The target is transcription elongation factor GreA from Eubacteriales.

Target sequence: MAENKRLVVTREGLQKMKEELEYKETTEKMRIAEQLKVAISYGDLSENAEYDAAKNDQAALEQRITELRAMIENAVVVDESKINTDAVNFGTRVTIVDVDDEDEEEEEYVIVGTSESDPANGKLSNESPVGAALIGAHIGETVTAVTPGGVRRLRVVNIAL

Starting binder: GLSREEREKLIKYVIKKYRKPLEKLKTEKEQKKFAKKVAKLEGLDAEKLYEVVKEIVEIIKNQ

Folding the sequences together gives this model.
Amino acid sequence: MAENKRLVVTREGLQKMKEELEYKETTEKMRIAEQLKVAISYGDLSENAEYDAAKNDQAALEQRITELRAMIENAVVVDESKINTDAVNFGTRVTIVDVDDEDEEEEEYVIVGTSESDPANGKLSNESPVGAALIGAHIGETVTAVTPGGVRRLRVVNIAL
Amino acid sequence: GLSREEREKLIKYVIKKYRKPLEKLKTEKEQKKFAKKVAKLEGLDAEKLYEVVKEIVEIIKNQ
Repeated sequence: MAENKRLVVTREGLQKMKEELEYKETTEKMRIAEQLKVAISYGDLSENAEYDAAKNDQAALEQRITELRAMIENAVVVDESKINTDAVNFGTRVTIVDVDDEDEEEEEYVIVGTSESDPANGKLSNESPVGAALIGAHIGETVTAVTPGGVRRLRVVNIAL
Repeated sequence: GLSREEREKLIKYVIKKYRKPLEKLKTEKEQKKFAKKVAKLEGLDAEKLYEVVKEIVEIIKNQ
């Protein structure tokens, strides 16, 4: 039976994952705890939607924490010269083209965690629709991102560090 | 435009996905740049998203 390949990352990539985990375990947890406290303090039917939303956010946060811990535990640190940039992951710089865009304008992003998200400056969260769709993609692959505004079909043109 | 319900859902979505960068927006130029990029990423109208971003920044400022 084939063994699952461990996550191969640079030292910087591993550090970013650890910083993202710290952000989720402290800042995001505390923010959601306050949301729950506030929702519970309303007490009545008018607060059910707020409580449900906060509870769903809490469950989603715990799932992402578990996933991130597993990624960190399975990480194997290599020099940048030895890393395989075959697939999009945390810390990779990805160049994409919207296949439906007649101008074929290239967009370039570094994939980051939510704590470092800064889309105006090209830092795209792995939890955004586009970022999530790109994780694991290979050069030449077209991925589908389901966004609030519709479906975007994006072709990966390049992956670098 | 957007119905009241649709606008509220969009505000909550954008805050949920982009809280960290939203907290850093100080000028209208920064808000417009953010809105233009995020609208492209999310398949949304840039002008409509800019109006939502302006409202979000005021919400965050008053907390």

All structures and effects on binding here are computed, and none has been tested by experiment.

What happens when the starting binder, the first reference, takes the mutations Y13A, F34Y and K37I? It ranks far lower, and the model cannot place it reliably. In the reference, Y13 on helix 1 rests against the target's P148, while F34 and K37 on helix 2 meet the target's P119. Alanine removes a ring and isoleucine replaces a flexible chain with a branched one; either could spoil the fit.

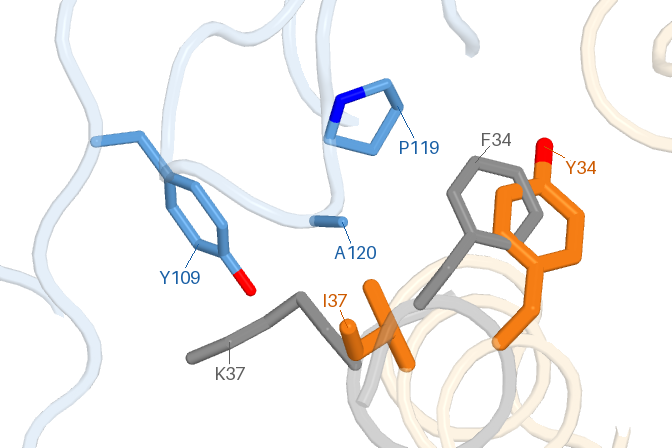
Binder mutations K37I and F34Y beside the target's Y109, P119 and A120, with old side chains gray, new ones orange and target residues blue. In every panel, a dashed line is a polar contact in that particular model; the discussion ignores those that don't recur across predictions.

How do F34T and I56A fare? The calculation favors them, and this design becomes the reference. The smaller T34 leaves the target's P119 and only grazes A120, and the binder's K33 loses its hydrogen bond to the target's N121. Position 56, on helix 3, stays off the interface. These contacts do not explain the gain, but a ring at 34 appears dispensable.

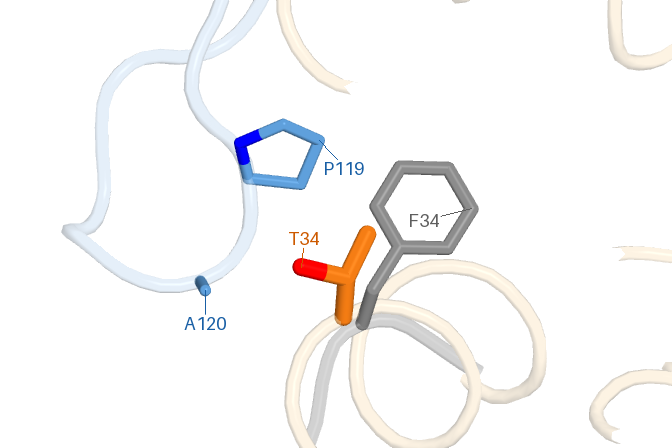
Binder mutation F34T near the target's P119 and A120.

What about K16Y, K33R and L44F? By the model, this variant is much less likely to bind, and its position is uncertain. K16Y removes the charge that paired with the target's D57, and K33R enlarges the side chain next to the target's A120. The binder's loop residue L44 lay against the target's P148 and G149, where a rigid ring may fit less easily.

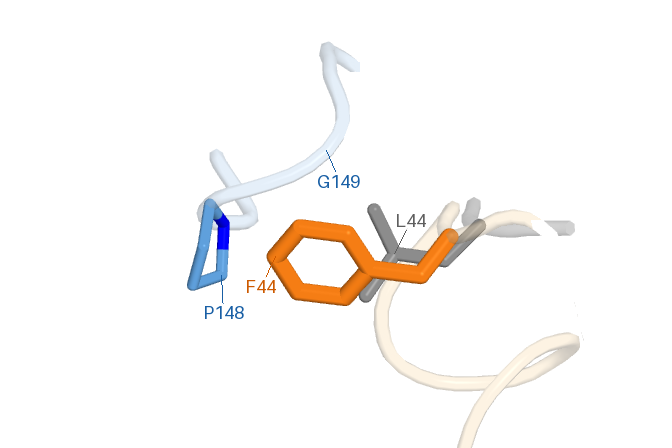
Binder mutation L44F with the target's P148 and G149.

How does helix 1 respond to K16N, K17V and K20Y? The design is expected to be a stronger binder and takes over as the reference. N16 gives up the salt bridge to the target's D57. V17 trades a hydrogen bond to the target's E127 backbone for contact with S128, and Y20 lies along the target's S115 and E116, where lysine met Y23 and S115. The binder's L10 also reaches the target's P148. Uncharged side chains may be easier to bury here, though the three mutations share the credit.

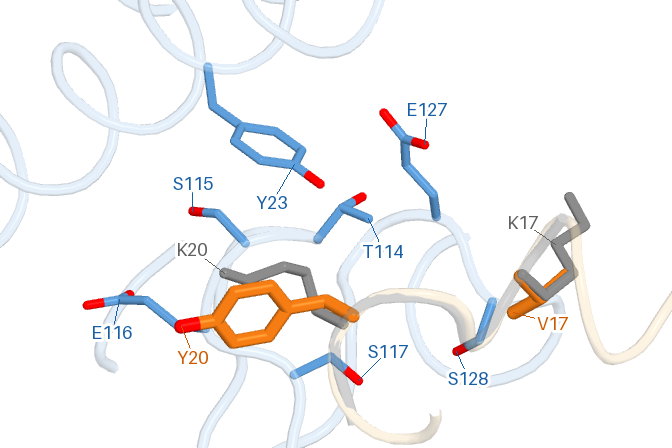
Binder mutations K20Y and K17V among target residues including Y23, S115, E116, E127 and S128.

What do K37S, L41F and E42K do on helix 2? They are strongly disfavored by the calculation, which finds no dependable arrangement for the pair. In the reference, L41 nestles among the target's hydrophobic Y109, L124 and V130, and E42 hydrogen-bonds with the target at T147 and G149. Enlarging one and reversing the other's charge could disturb both sites, while K37S shortens a side chain beside the target's P119.

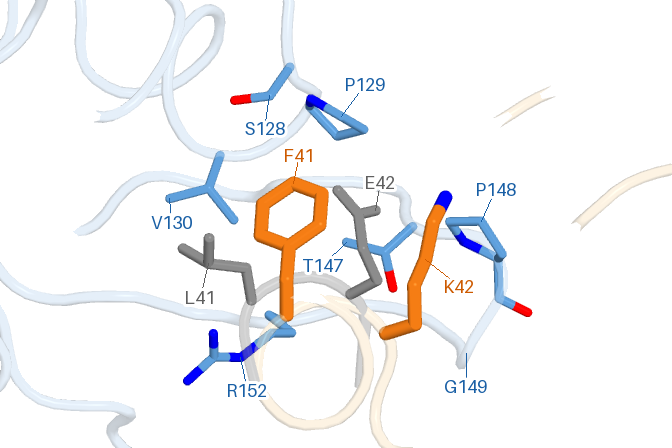
Binder mutations L41F and E42K, laid onto the earlier design's pose, near the target's P129, V130, T147, G149 and R152.

Where do K12I and P21L leave the design? It ranks far below the reference. Position 12 makes no lasting contact with either side chain. The binder's P21 sat against the target's S117 and P119, whereas leucine meets D118 and P119. Proline is compact and tends to bend a helix, so replacing it may alter how helix 1 fits this target loop.

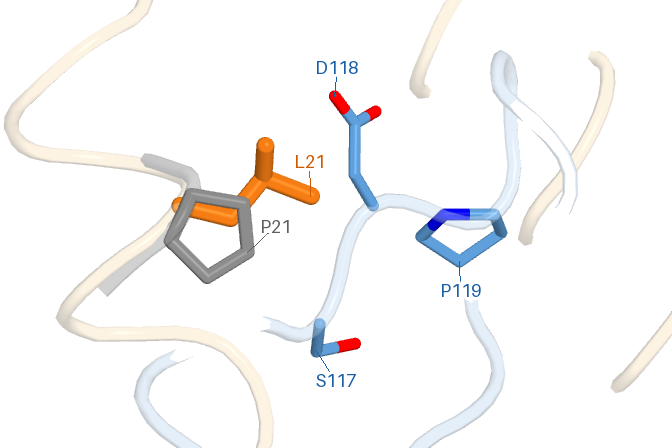
Binder mutation P21L by the target's S117, D118 and P119, with the old binder laid onto the new pose.

What comes of Y18V and R19N? The model expects a much weaker binder and cannot settle on its placement. The binder's Y18 covered the target's P119, a common pairing of aromatic ring and proline that valine cannot reproduce. R19 lay against the target's R31 despite their shared positive charge, and any relief from removing that charge does not rescue this variant.

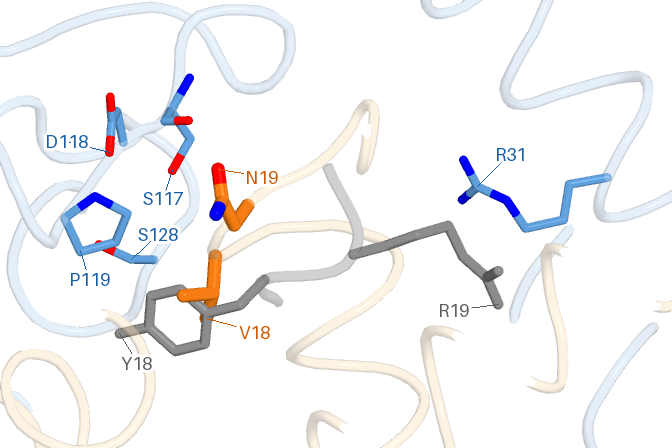
Binder mutations Y18V and R19N with the target's R31, S117, D118, P119 and S128.

And phenylalanine at two sites, Y20F and L41F? The pair is predicted to destabilize the complex greatly. Lacking the hydroxyl, F20 moves from the target's S115 and E116 to Y23, R31 and T114. F41 keeps leucine's partners on the target, Y109, L124 and V130. The cost may come from the shift at 20 or from crowding at 41, which a tally of neighbors would miss.

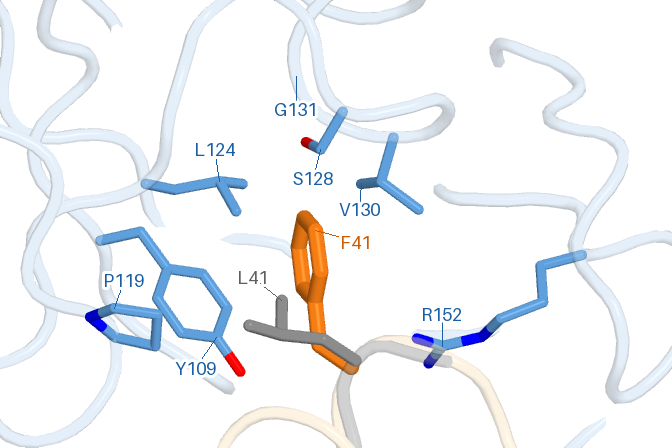
Binder mutation L41F amid target residues including Y109, L124, V130 and R152.

What if L41F comes with K40E and L44F? Binding becomes far less likely, by the model. E40 keeps a backbone hydrogen bond to the target's R152 but loses lysine's salt bridge to E105 and contact with E107, acidic target residues that should repel glutamate. F41 holds the same partners, while F44 slips off the target's P148. The binder's E42 also loses P148 and its backbone bond to G149, suggesting that the end of helix 2 is displaced.

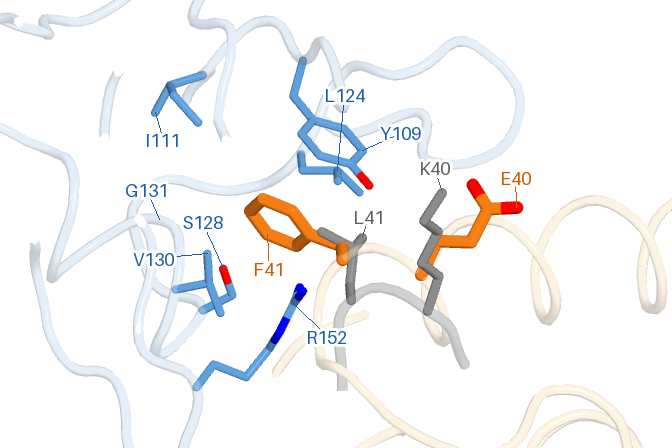
Binder mutations L41F and K40E near the target's Y109, L124, V130 and R152.

What is the effect of K12E, K37A and K61R? The design ranks higher and becomes the new reference. A37 still touches the target's P119, though no longer A120, so a methyl group seems enough there, and alanine suits a helix. E12 just brushes the target's A53, and R61 on helix 3 stays clear of the interface. The contacts do not single out a cause.

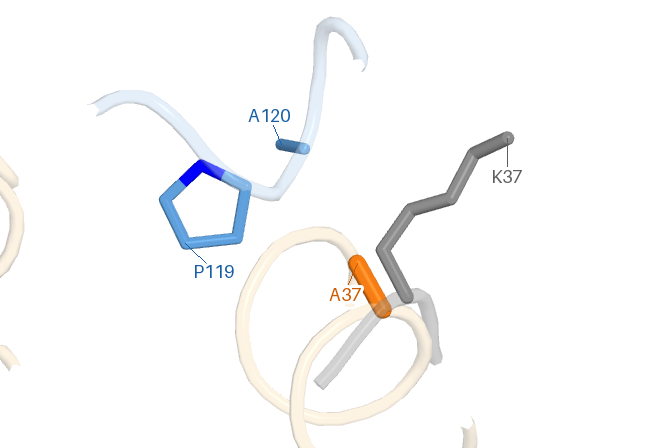
Binder mutation K37A next to the target's P119 and A120.

How do Y13H, L44V and K48D compare? They rank about level with the reference, which stays. Like tyrosine, H13 lays a flat ring against the target's P129 and P148. The shorter V44 only skims the target's P148 and G149, while the binder's E42 picks up P129. Position 48, on helix 3, remains out of contact.

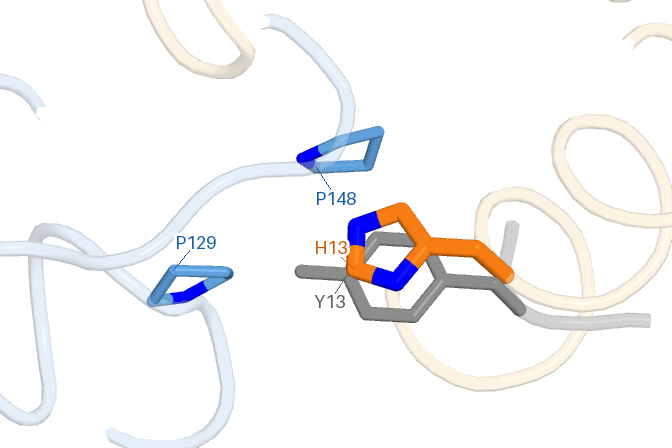
Binder mutation Y13H against the target's P129 and P148.

What if S3T accompanies Y13H and L44V instead? The calculation shows no real preference, so the reference is kept. Position 3 lies in the binder's opening loop and does not engage the target, and H13 and V44 behave as before. The binder's L41 loses its backbone hydrogen bond to the target's R152 at no evident cost.

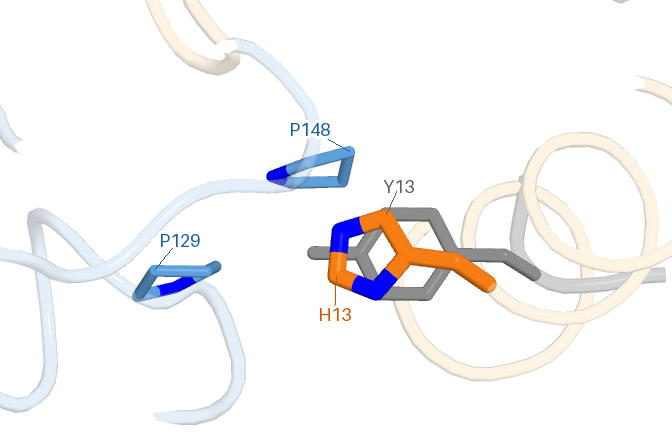
Binder mutation Y13H beside the target's P129 and P148.

How does Y13H do with I11L? Predicted binding is essentially unchanged, as is the reference. Position 11 on helix 1 swaps one hydrophobic side chain for another without meeting the target. H13 again spans the target's P129 and P148, suggesting that the ring matters more than tyrosine's hydroxyl.

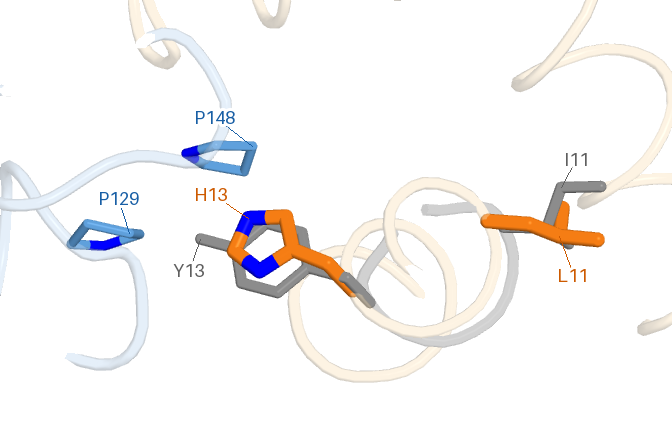
Binder mutations Y13H and I11L, shown with the target's P129 and P148.

What follows from Y18F, R19Q and E42Q? The variant is heavily disfavored, and its modeled position cannot be trusted. The mutations look mild: F18 keeps the ring that met the target's P119, Q19 removes the charge near the target's R31, and Q42 keeps the shape of the glutamate bonded to the target's T147. A hydroxyl or a charge may be needed, but the trial cannot say which.

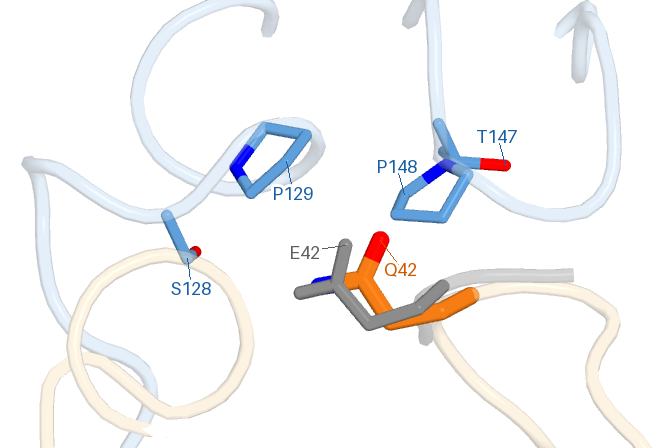
Binder mutation E42Q near the target's S128, P129, T147 and P148.

How about Y13W, V17I and Y18Q? A far weaker binder is expected. The larger W13 and I17 keep their target partners, the two prolines and S128 respectively. Q18 leaves the target's P119 and hydrogen-bonds to S117. The binder's P21 also loses P119, and L41 and E42 lose the target's V130 and P148. A new polar bond seems a poor trade for this nonpolar contact, though added bulk could contribute.

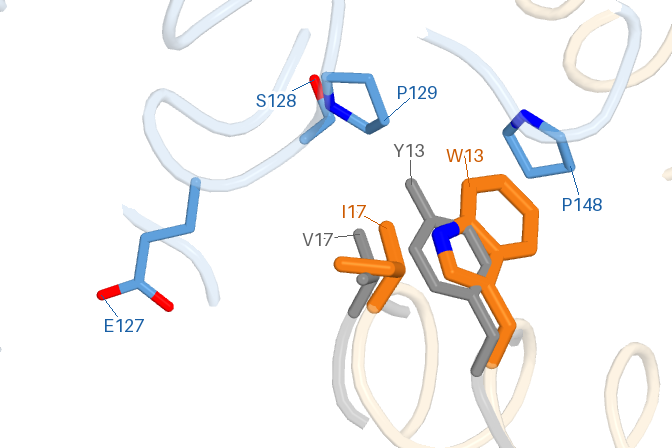
Binder mutations V17I and Y13W with the target's E127, S128, P129 and P148.

What do Y13F, E23N and K33A bring? The design is about as likely to bind, by the model, and the reference stands. F13 covers both of the target's P129 and P148. The binder's N23 gains a hydrogen bond to the target's E67, while A33 hardly reaches the target's A120. The binder's R19 leaves the target's R31, and Y20 loses its hydrogen bond to the target's S115 backbone, so neither interaction looks essential.

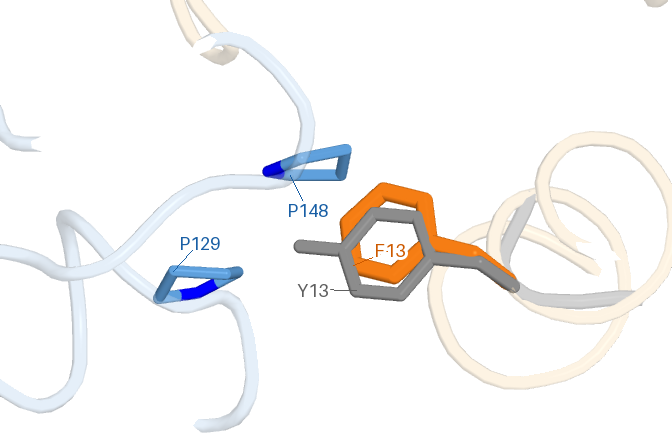
Binder mutation Y13F at the target's P129 and P148, with the old binder laid onto the new pose.

What do Y13H and L44V do on their own? The ranking hardly moves, and they are not carried forward. H13 keeps both target prolines, and V44 has only a light hold on the target's P148 and G149. The matching results with K48D or S3T added suggest that those two mutations are close to neutral.

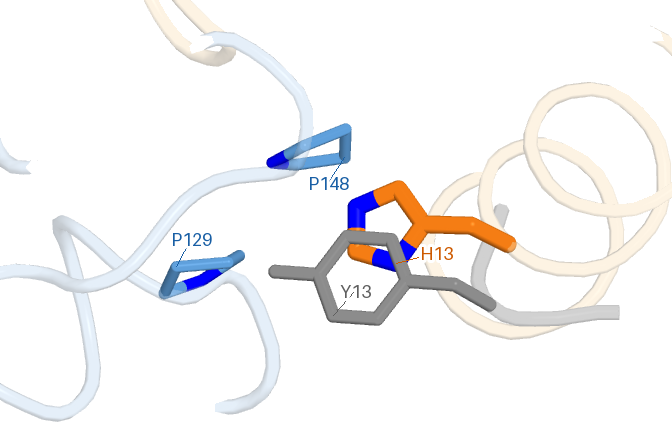
Binder mutation Y13H alongside the target's P129 and P148.

How does the design take Y13N, E23L and K40P? It falls far down the ranking, with no reliable placement on the target. N13 has no ring for the target's prolines, and L23 replaces a binder residue that made no lasting contact. P40 removes the charge that paired with the target's E105 and, lacking a backbone NH, probably distorts helix 2.

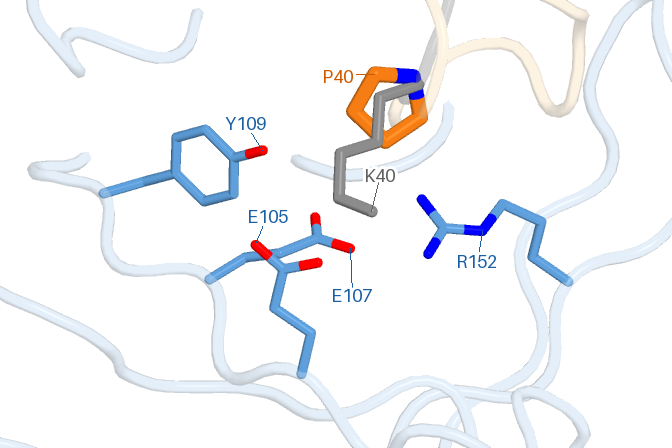
Binder mutation K40P near the target's E105, E107, Y109 and R152.

What happens with R19A and A37I? They are predicted to destabilize the complex severely. A19 no longer reaches the target's R31, while I37 touches the target's P119 just as alanine did. Since the R31 contact was lost earlier without penalty, the branched isoleucine may fit badly, or arginine may have a role these contacts do not show.

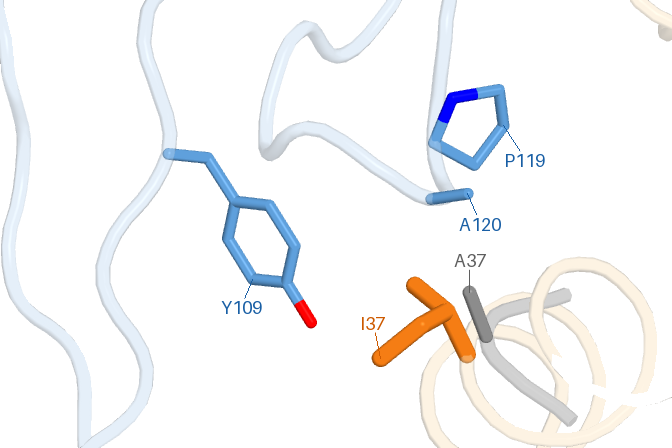
Binder mutation A37I beside the target's Y109, P119 and A120.

The best design overall comes from trial 10 and carries K12E, K16N, K17V, K20Y, F34T, K37A, I56A and K61R. It ranks far above the start, with a confidently predicted interface.

Final binder: GLSREEREKLIEYVINVYRYPLEKLKTEKEQKKTAKAVAKLEGLDAEKLYEVVKEAVEIIRNQ

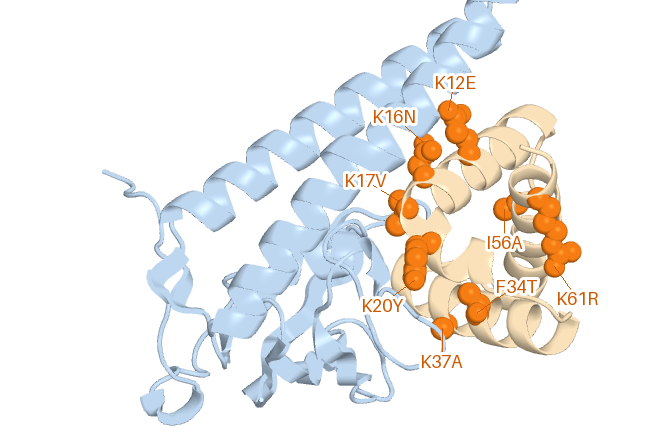
The final complex, with the target pale blue, the binder pale orange and side chains that differ from the start as orange spheres.

The predictions favor a binder that fits closely around the target's prolines. Binder residues Y18, P21, A37 and V38 surround P119, while a modest ring at 13 (tyrosine, histidine or phenylalanine) covers P129 and P148, helped at P148 by L10 and by leucine or valine at 44. Uncharged V17 and Y20 suit the target's S128 and S115. On helix 2, the calculations favor leucine at 41 against the target's Y109, L124 and V130, positive K40 by its acidic E105 and E107, and E42 hydrogen-bonded at its T147 and G149.

They disfavor designs with phenylalanine at 41 or 44, isoleucine at 37, or alanine, asparagine or tryptophan at 13, as well as every design that replaces Y18, R19, P21, K40 or E42. These mutations always came in combination, so each is a warning rather than a proven cause. The safest reading is to keep those anchors and avoid extra bulk along helix 2.